Mutating a nanobody against Desulfovibrio acylphosphatase

The target is acylphosphatase from Desulfovibrio: MNTGCRCIISGIVQGVGFRYWTRDAARALHLEGWVRNLPDGTVELEAFGPEDSLRALQDLLHEGPPYSRVTKVQCVPCPPPDHSSGNLSMAGSPSSGGSARFIIRA

The starting nanobody, numbered sequentially along its chain, is: EVQLQASGGGLVQAGGSLRLSCAASRSLSSFVVMGWYRQAPGKQRELVASILLDGSLLYPDSVKGRFAISRDNAENTVYLQMNSLKPEDTAVYYCNTISLRGRFFWGQGTQVTVSS

Co-folded model of the target and the binder:
């Protein structure tokens, strides 16, 4: 069952490779979405995909990469991505590059 | 520390099959994710299969229905069965794990070459 979550991660989480680590973990879990730094020093992400993959990602977020110190992970359910794109032929084709569908965002 | 030993690559004609093995130096229960990636010359490395600790299986569309990941917990080994191979499957294949502590581990690659 596919669903989504939006998460805010607090602690020593910027400048320690957190976004790149999150991207690699999410791609390994076949998740789509994005991760970014926020100006308040936190990291924000949205992730969409299989429910078991989202649970695994949330567990990994509590650990973080080496040299990070995660103090809080707050996740809430999030609606799936907007399907209002006008490109029906692309929407009808299975994505062959699922790993490229999780990105670091500005 | 975790060591991963990948094997089983080789040369095969299009339409053929190969089975890759990845032996881990630890119990597979130590890993949140175990997976196979591939990288062709001049291309980015891409995920081709994952198995989660709970047994869930994940595939990109490019290999779905042709590749199957599985594991043998008694032998601490993860497998990739590759069927209906195409020349575009030619790549170096790597196994990878993510531990419960969030650490990534990579095996050495094994070459798979599919001739037309």

All structures and outcomes here are computed predictions about the binding interface, not measurements.

How does the S50L and S56G mutant compare with the starting nanobody, our first template? It is predicted to perform far worse. In the template's CDR2, S50 hydrogen-bonds to the backbone of target A28, and S56 to target D52. Neither leucine nor glycine has a hydroxyl to make those bonds, which may explain why the mutant finds no reliable binding position. The two effects cannot be separated, and both serines stay.

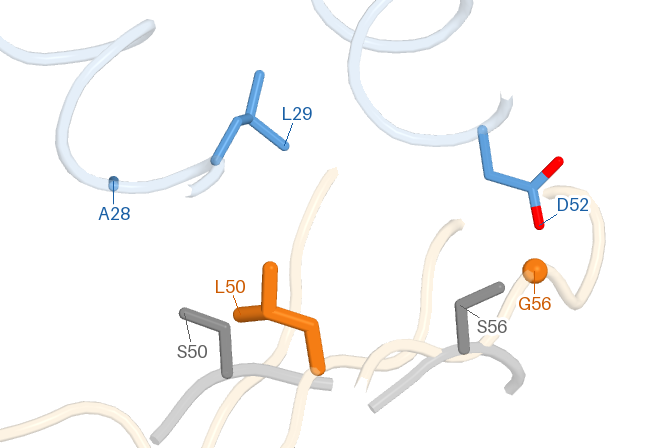
S50L and S56G near target A28, L29 and D52, with old side chains in gray, new ones in orange and target residues in blue. Dashes in these pictures mark polar contacts in a single prediction; only those that persist from model to model count as bonds in the text.

What does V32L do to affinity for the target? It raises the predicted affinity. In the binder's CDR1, valine rests against target L60, while leucine reaches both L60 and A56. Its extra carbon probably lets it cover more of this nonpolar patch of helix. Elsewhere, binder Y37 gains contact with target A28, and binder I98 loses contact with target A25. This mutant becomes the template, the best design so far, on which further mutations are made.

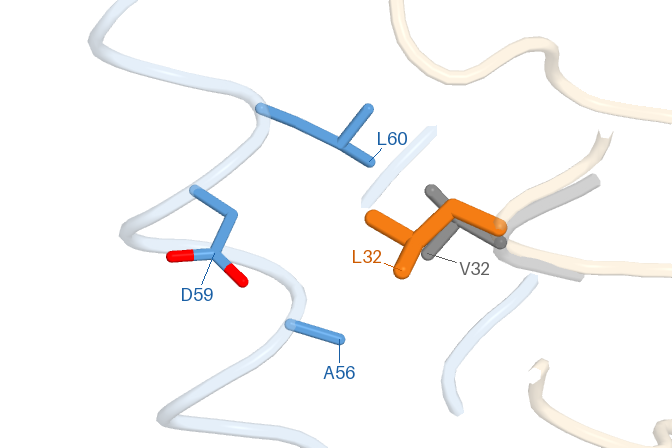
V32L beside target A56, D59 and L60.

Is the G102I and R103W mutant affinity-enhancing, affinity-reducing or neutral? It is predicted to be strongly affinity-reducing. In the template's CDR3, the backbone of G102 hydrogen-bonds to target W21, while R103 bonds to the backbone of target G64 and lies against P66. The mutant has no dependable placement. A branched side chain may distort the loop at the glycine, and tryptophan may be a poor substitute for flexible arginine. Neither is kept.

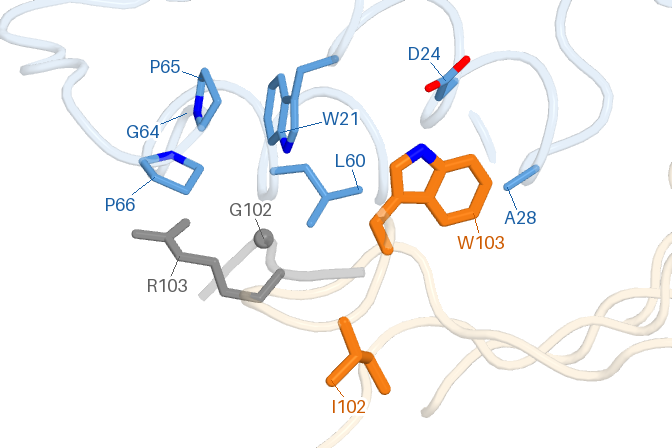
G102I and R103W overlaid on the template's pose, near target W21, G64 and P66.

How do L52F and R101I together fare against the template? They are expected to fall far short of it. Binder L52, in CDR2, sits against target L29 and D52, whereas R101, in CDR3, only grazes target E63 and G64. How the mutant would dock is uncertain. Phenylalanine may be too large for the leucine's place, and isoleucine removes a positive charge near an acidic residue. The template is unchanged.

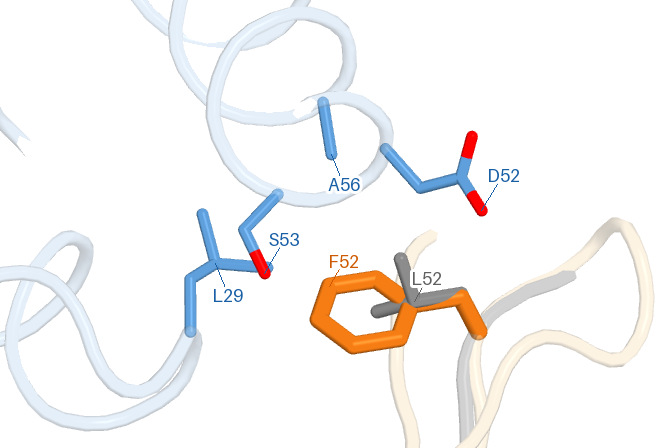
L52F overlaid on the template's pose, near target L29, D52, S53 and A56.

What happens to affinity with L52H and L100I? The predicted affinity drops sharply. Binder L100, in CDR3, hardly meets target E63, so it has little direct contact to lose. At binder position 52, a polar ring replaces the leucine touching target L29 and D52, and no credible complex emerges. Both rings tried there may fit less well than leucine, though each comes with a second mutation. Both leucines remain.

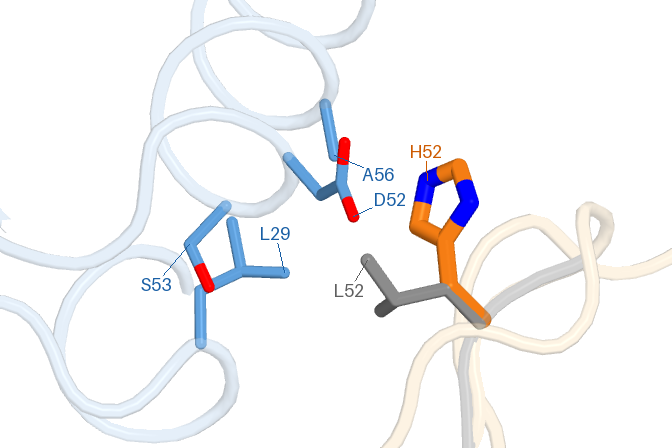
L52H overlaid on the template's pose, near target L29, D52, S53 and A56.

Would you class S99F as enhancing, reducing or neutral for affinity? It is modelled as strongly reducing. Binder S99, in CDR3, only brushes target L60, yet this single mutation leaves the nanobody without a convincing binding position. So faint a contact does not explain the loss. Perhaps the large ring disturbs the shape of the loop. Serine is retained.

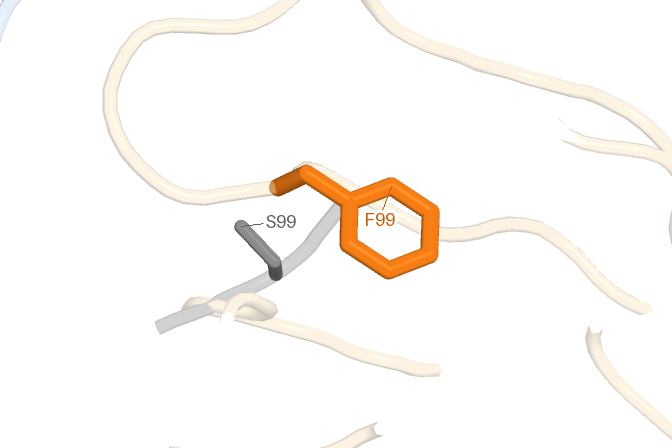
S99F, with no target residue close enough to be drawn.

How does a mutant with I98Y and G102W measure up to the template? It probably underperforms by a wide margin. The template's I98 makes a nonpolar contact with target L60, and its G102 forms the backbone hydrogen bond to target W21. With two large rings added to CDR3, the docking becomes unreliable. Crowding is a plausible cause, though it cannot be assigned to either position. The mutant is set aside.

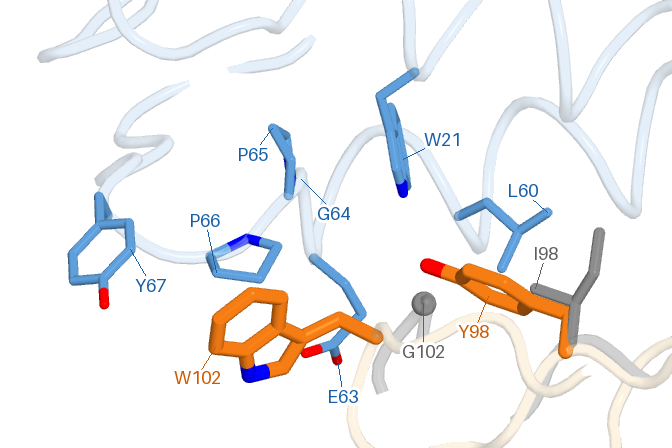
I98Y and G102W overlaid on the template's pose, near target W21, L60, E63 and P66.

What do L58H and I98F do to affinity? They greatly reduce it in the prediction. Binder L58, in CDR2, spans target L29, H30 and P50, and binder I98 touches target L60. No trustworthy arrangement is found for the mutant. Phenylalanine preserves the nonpolar character of position 98, so any harm there is more likely a matter of shape, but the histidine could equally be responsible. Neither mutation is carried forward.

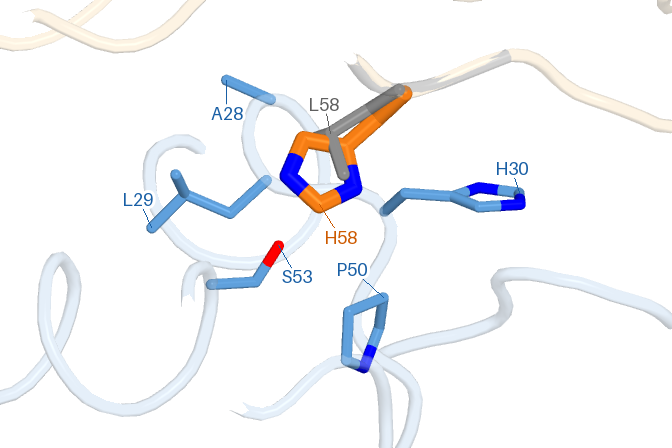
L58H overlaid on the template's pose, near target L29, H30 and P50.

Does combining L32R with F104Y enhance affinity, reduce it or leave it alone? The pair is predicted to reduce it severely. Binder L32 covers target A56 and L60, while F104, in CDR3, nestles against target W21, D24 and A25. The mutant's position on the target is unresolved. Arginine brings a bulky charged tip to a nonpolar contact, and tyrosine adds a hydroxyl that may lack room or a partner. Either could matter, and the template stands.

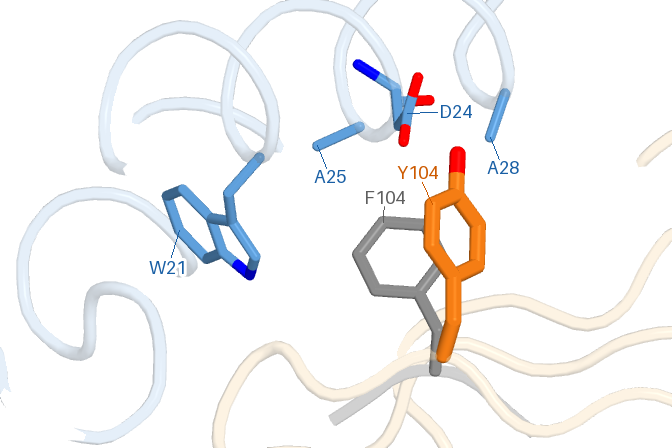
F104Y overlaid on the template's pose, near target W21, D24, A25 and A28.

Where does the L100F and R103N mutant stand relative to the template? It is computed to be far weaker. Binder L100 scarcely touches target E63, but R103 engages the target's loop at G64 and P66. Asparagine may be too short to do the same, and phenylalanine adds bulk to CDR3. With no reliable complex to inspect, these remain guesses. Both mutations are dropped.

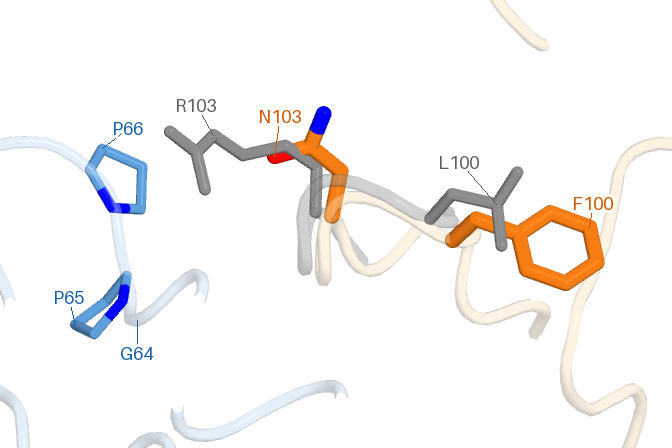
L100F and R103N with target G64, P65 and P66.

How does affinity respond to L100K and G102Y? It is expected to fall steeply. A lysine at binder position 100 could in principle pair with target E63, which the leucine only skims, but no well-defined complex forms in the model. This mutant also replaces binder G102, which bonds to target W21. Isoleucine, tryptophan and tyrosine there all accompany large losses, suggesting that the loop needs glycine's small size or backbone freedom, although none is tested alone. The template is kept.

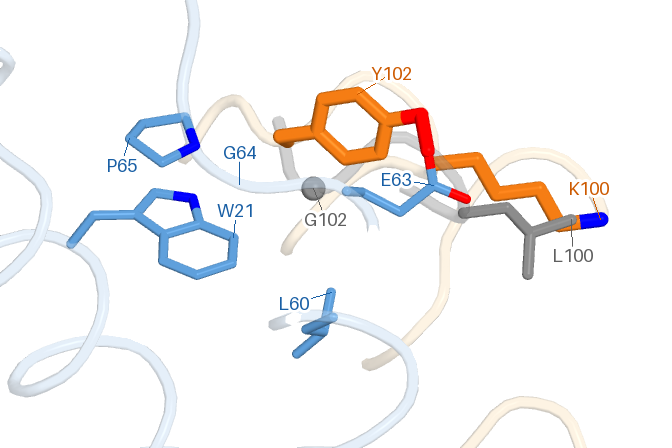
L100K and G102Y near target W21, L60, E63 and G64.

Is R103Y by itself enhancing, reducing or neutral? It is strongly affinity-reducing in the model. The binder's tyrosine still lies against target P66, as aromatic rings often do with proline, but arginine's hydrogen bond to the backbone of target G64 disappears. Touching the proline is apparently not enough, and arginine's reach, flexibility or charge may be what suits this loop. R103 stays.

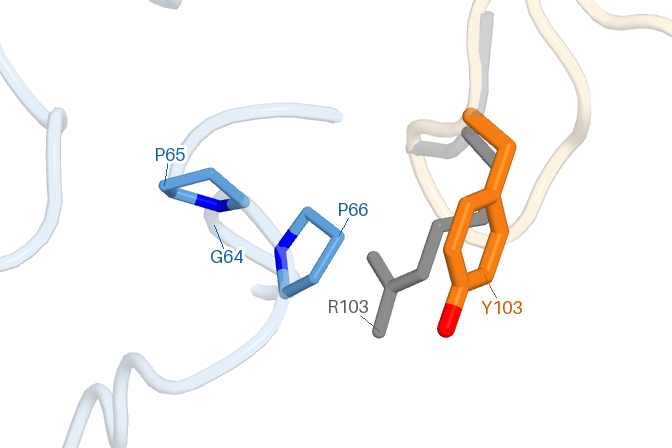
R103Y beside target G64, P65 and P66.

How does pairing S50R with R103W compare with the template? It probably performs much worse. Binder S50 makes a short-range hydrogen bond to the backbone of target A28, where arginine may be too long to fit. Tryptophan again displaces the binder arginine that meets target G64 and P66. The mutant has no secure placement, and since tyrosine alone at position 103 is costly, the loss cannot be pinned on S50R. Neither is adopted.

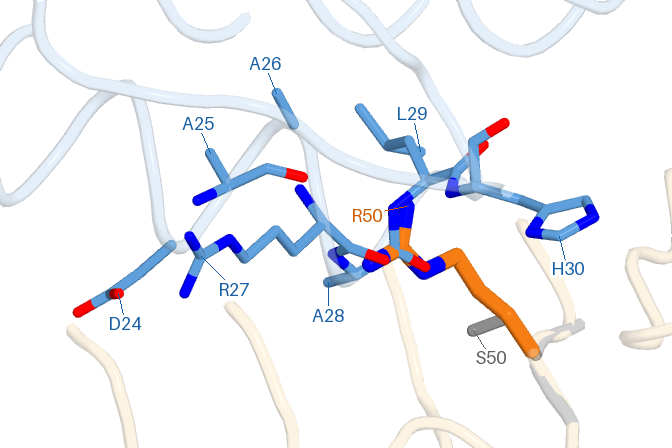
S50R overlaid on the template's pose, near target D24, A25, A28 and L29.

What does R103N do to affinity on its own? It lowers the predicted affinity a great deal. The binder's asparagine loses the hydrogen bond to target G64 and makes only glancing contact with P66. This could account for the earlier result with L100F and R103N. Since neither a small polar side chain nor an aromatic one substitutes, arginine's combination of length and charge seems to matter, and it is retained.

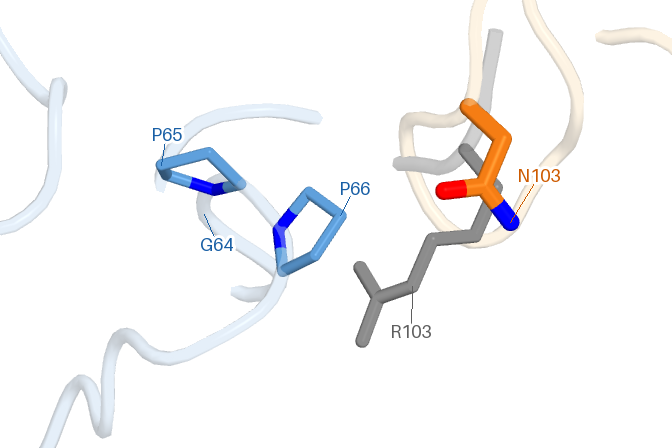
R103N beside target G64, P65 and P66.

Should the M34T and D54S mutant be classed as enhancing, reducing or neutral? It is predicted to be affinity-enhancing. Binder D54, in CDR2, holds a negative charge close to target D52, and serine replaces that repulsion with a hydrogen bond. This is the likelier source of the gain, since binder position 34, in CDR1, has no steady target contact before or after, but an indirect effect of M34T is possible.

Binder I98 also regains target A25, while binder Y37 leaves target A28. Binder R103 loses both its bond to target G64 and its contact with P66, so those contacts alone may not explain why replacing it is so costly. Both mutations enter the template.

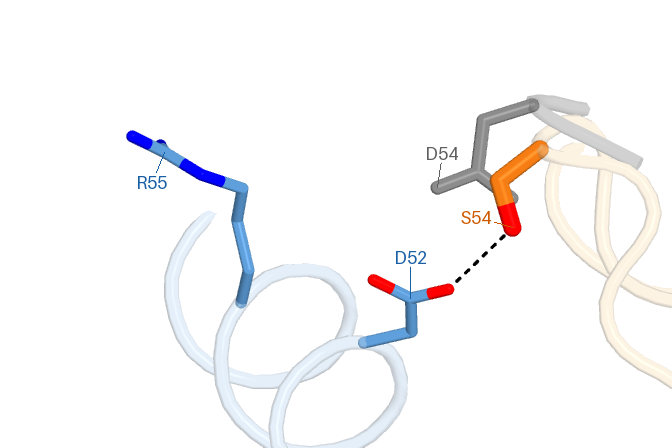
D54S near target D52 and R55.

How does the L32K and L58N mutant compare with this template? It probably outperforms it. The binder's lysine keeps the contacts with target A56 and L60 and adds a salt bridge to D59. Its carbon chain appears to do leucine's job while its charged tip reaches the acid, so positive charge alone is unlikely to explain the earlier result with L32R and F104Y. Binder N58 touches only target H30, giving up L29 and P50, and binder R103 returns to target P66. The salt bridge is an appealing explanation, but neither mutation is tested separately. Both are carried forward.

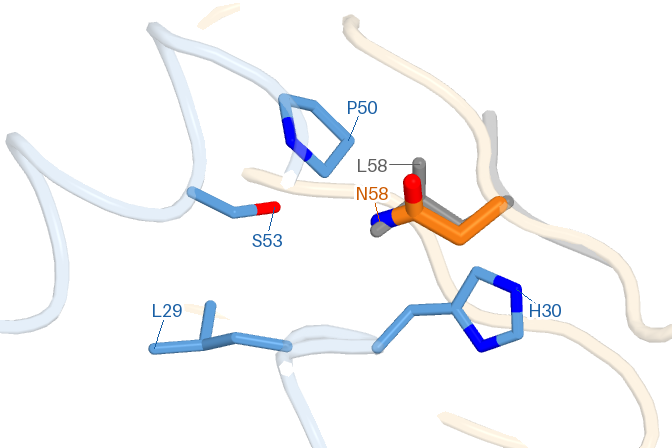
L58N near target L29, H30 and P50.

This mutant is the best design overall. It differs from the start by V32K, M34T, D54S and L58N, has a confidently modelled interface, and is predicted to bind far better. Its sequence is: EVQLQASGGGLVQAGGSLRLSCAASRSLSSFKVTGWYRQAPGKQRELVASILLSGSLNYPDSVKGRFAISRDNAENTVYLQMNSLKPEDTAVYYCNTISLRGRFFWGQGTQVTVSS

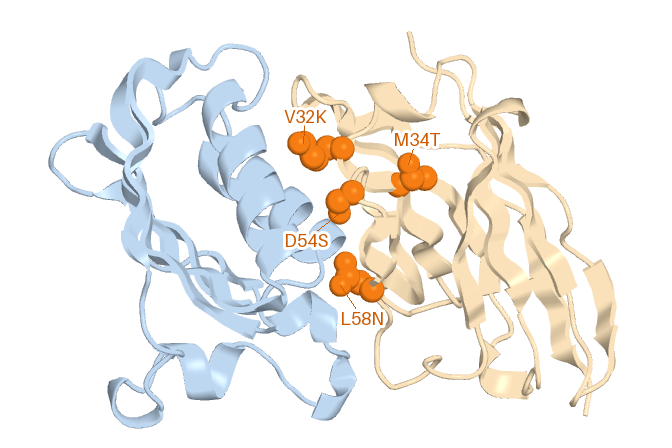
The final complex, with the target in pale blue, the binder in pale orange and side chains that differ from the start as orange spheres.

For this target, the predictions favor nonpolar side chains of well-matched size against its helices. Binder V33 and L52 meet target L29, binder I98 meets target A25 and L60, and binder F104 meets target W21, D24 and A25. Small hydroxyl-bearing residues suit CDR2, with binder S50 bonding to the backbone of target A28, and binder S54 and S56 to target D52. Binder position 58 can accept a smaller polar residue beside target H30.

The predictions also favor long, positive side chains: binder K32 lies across target A56 and L60 and pairs with D59, binder R101 pairs with target E63, and binder R103 rests on target P66. Glycine appears best at binder position 102, whose backbone bonds to target W21. They argue against a negative charge beside target D52, against replacing binder R103, and against a bulky ring at binder position 99. Added bulk at binder positions 50, 52, 98 and 102 also looks unfavorable, though that evidence comes only from paired mutations.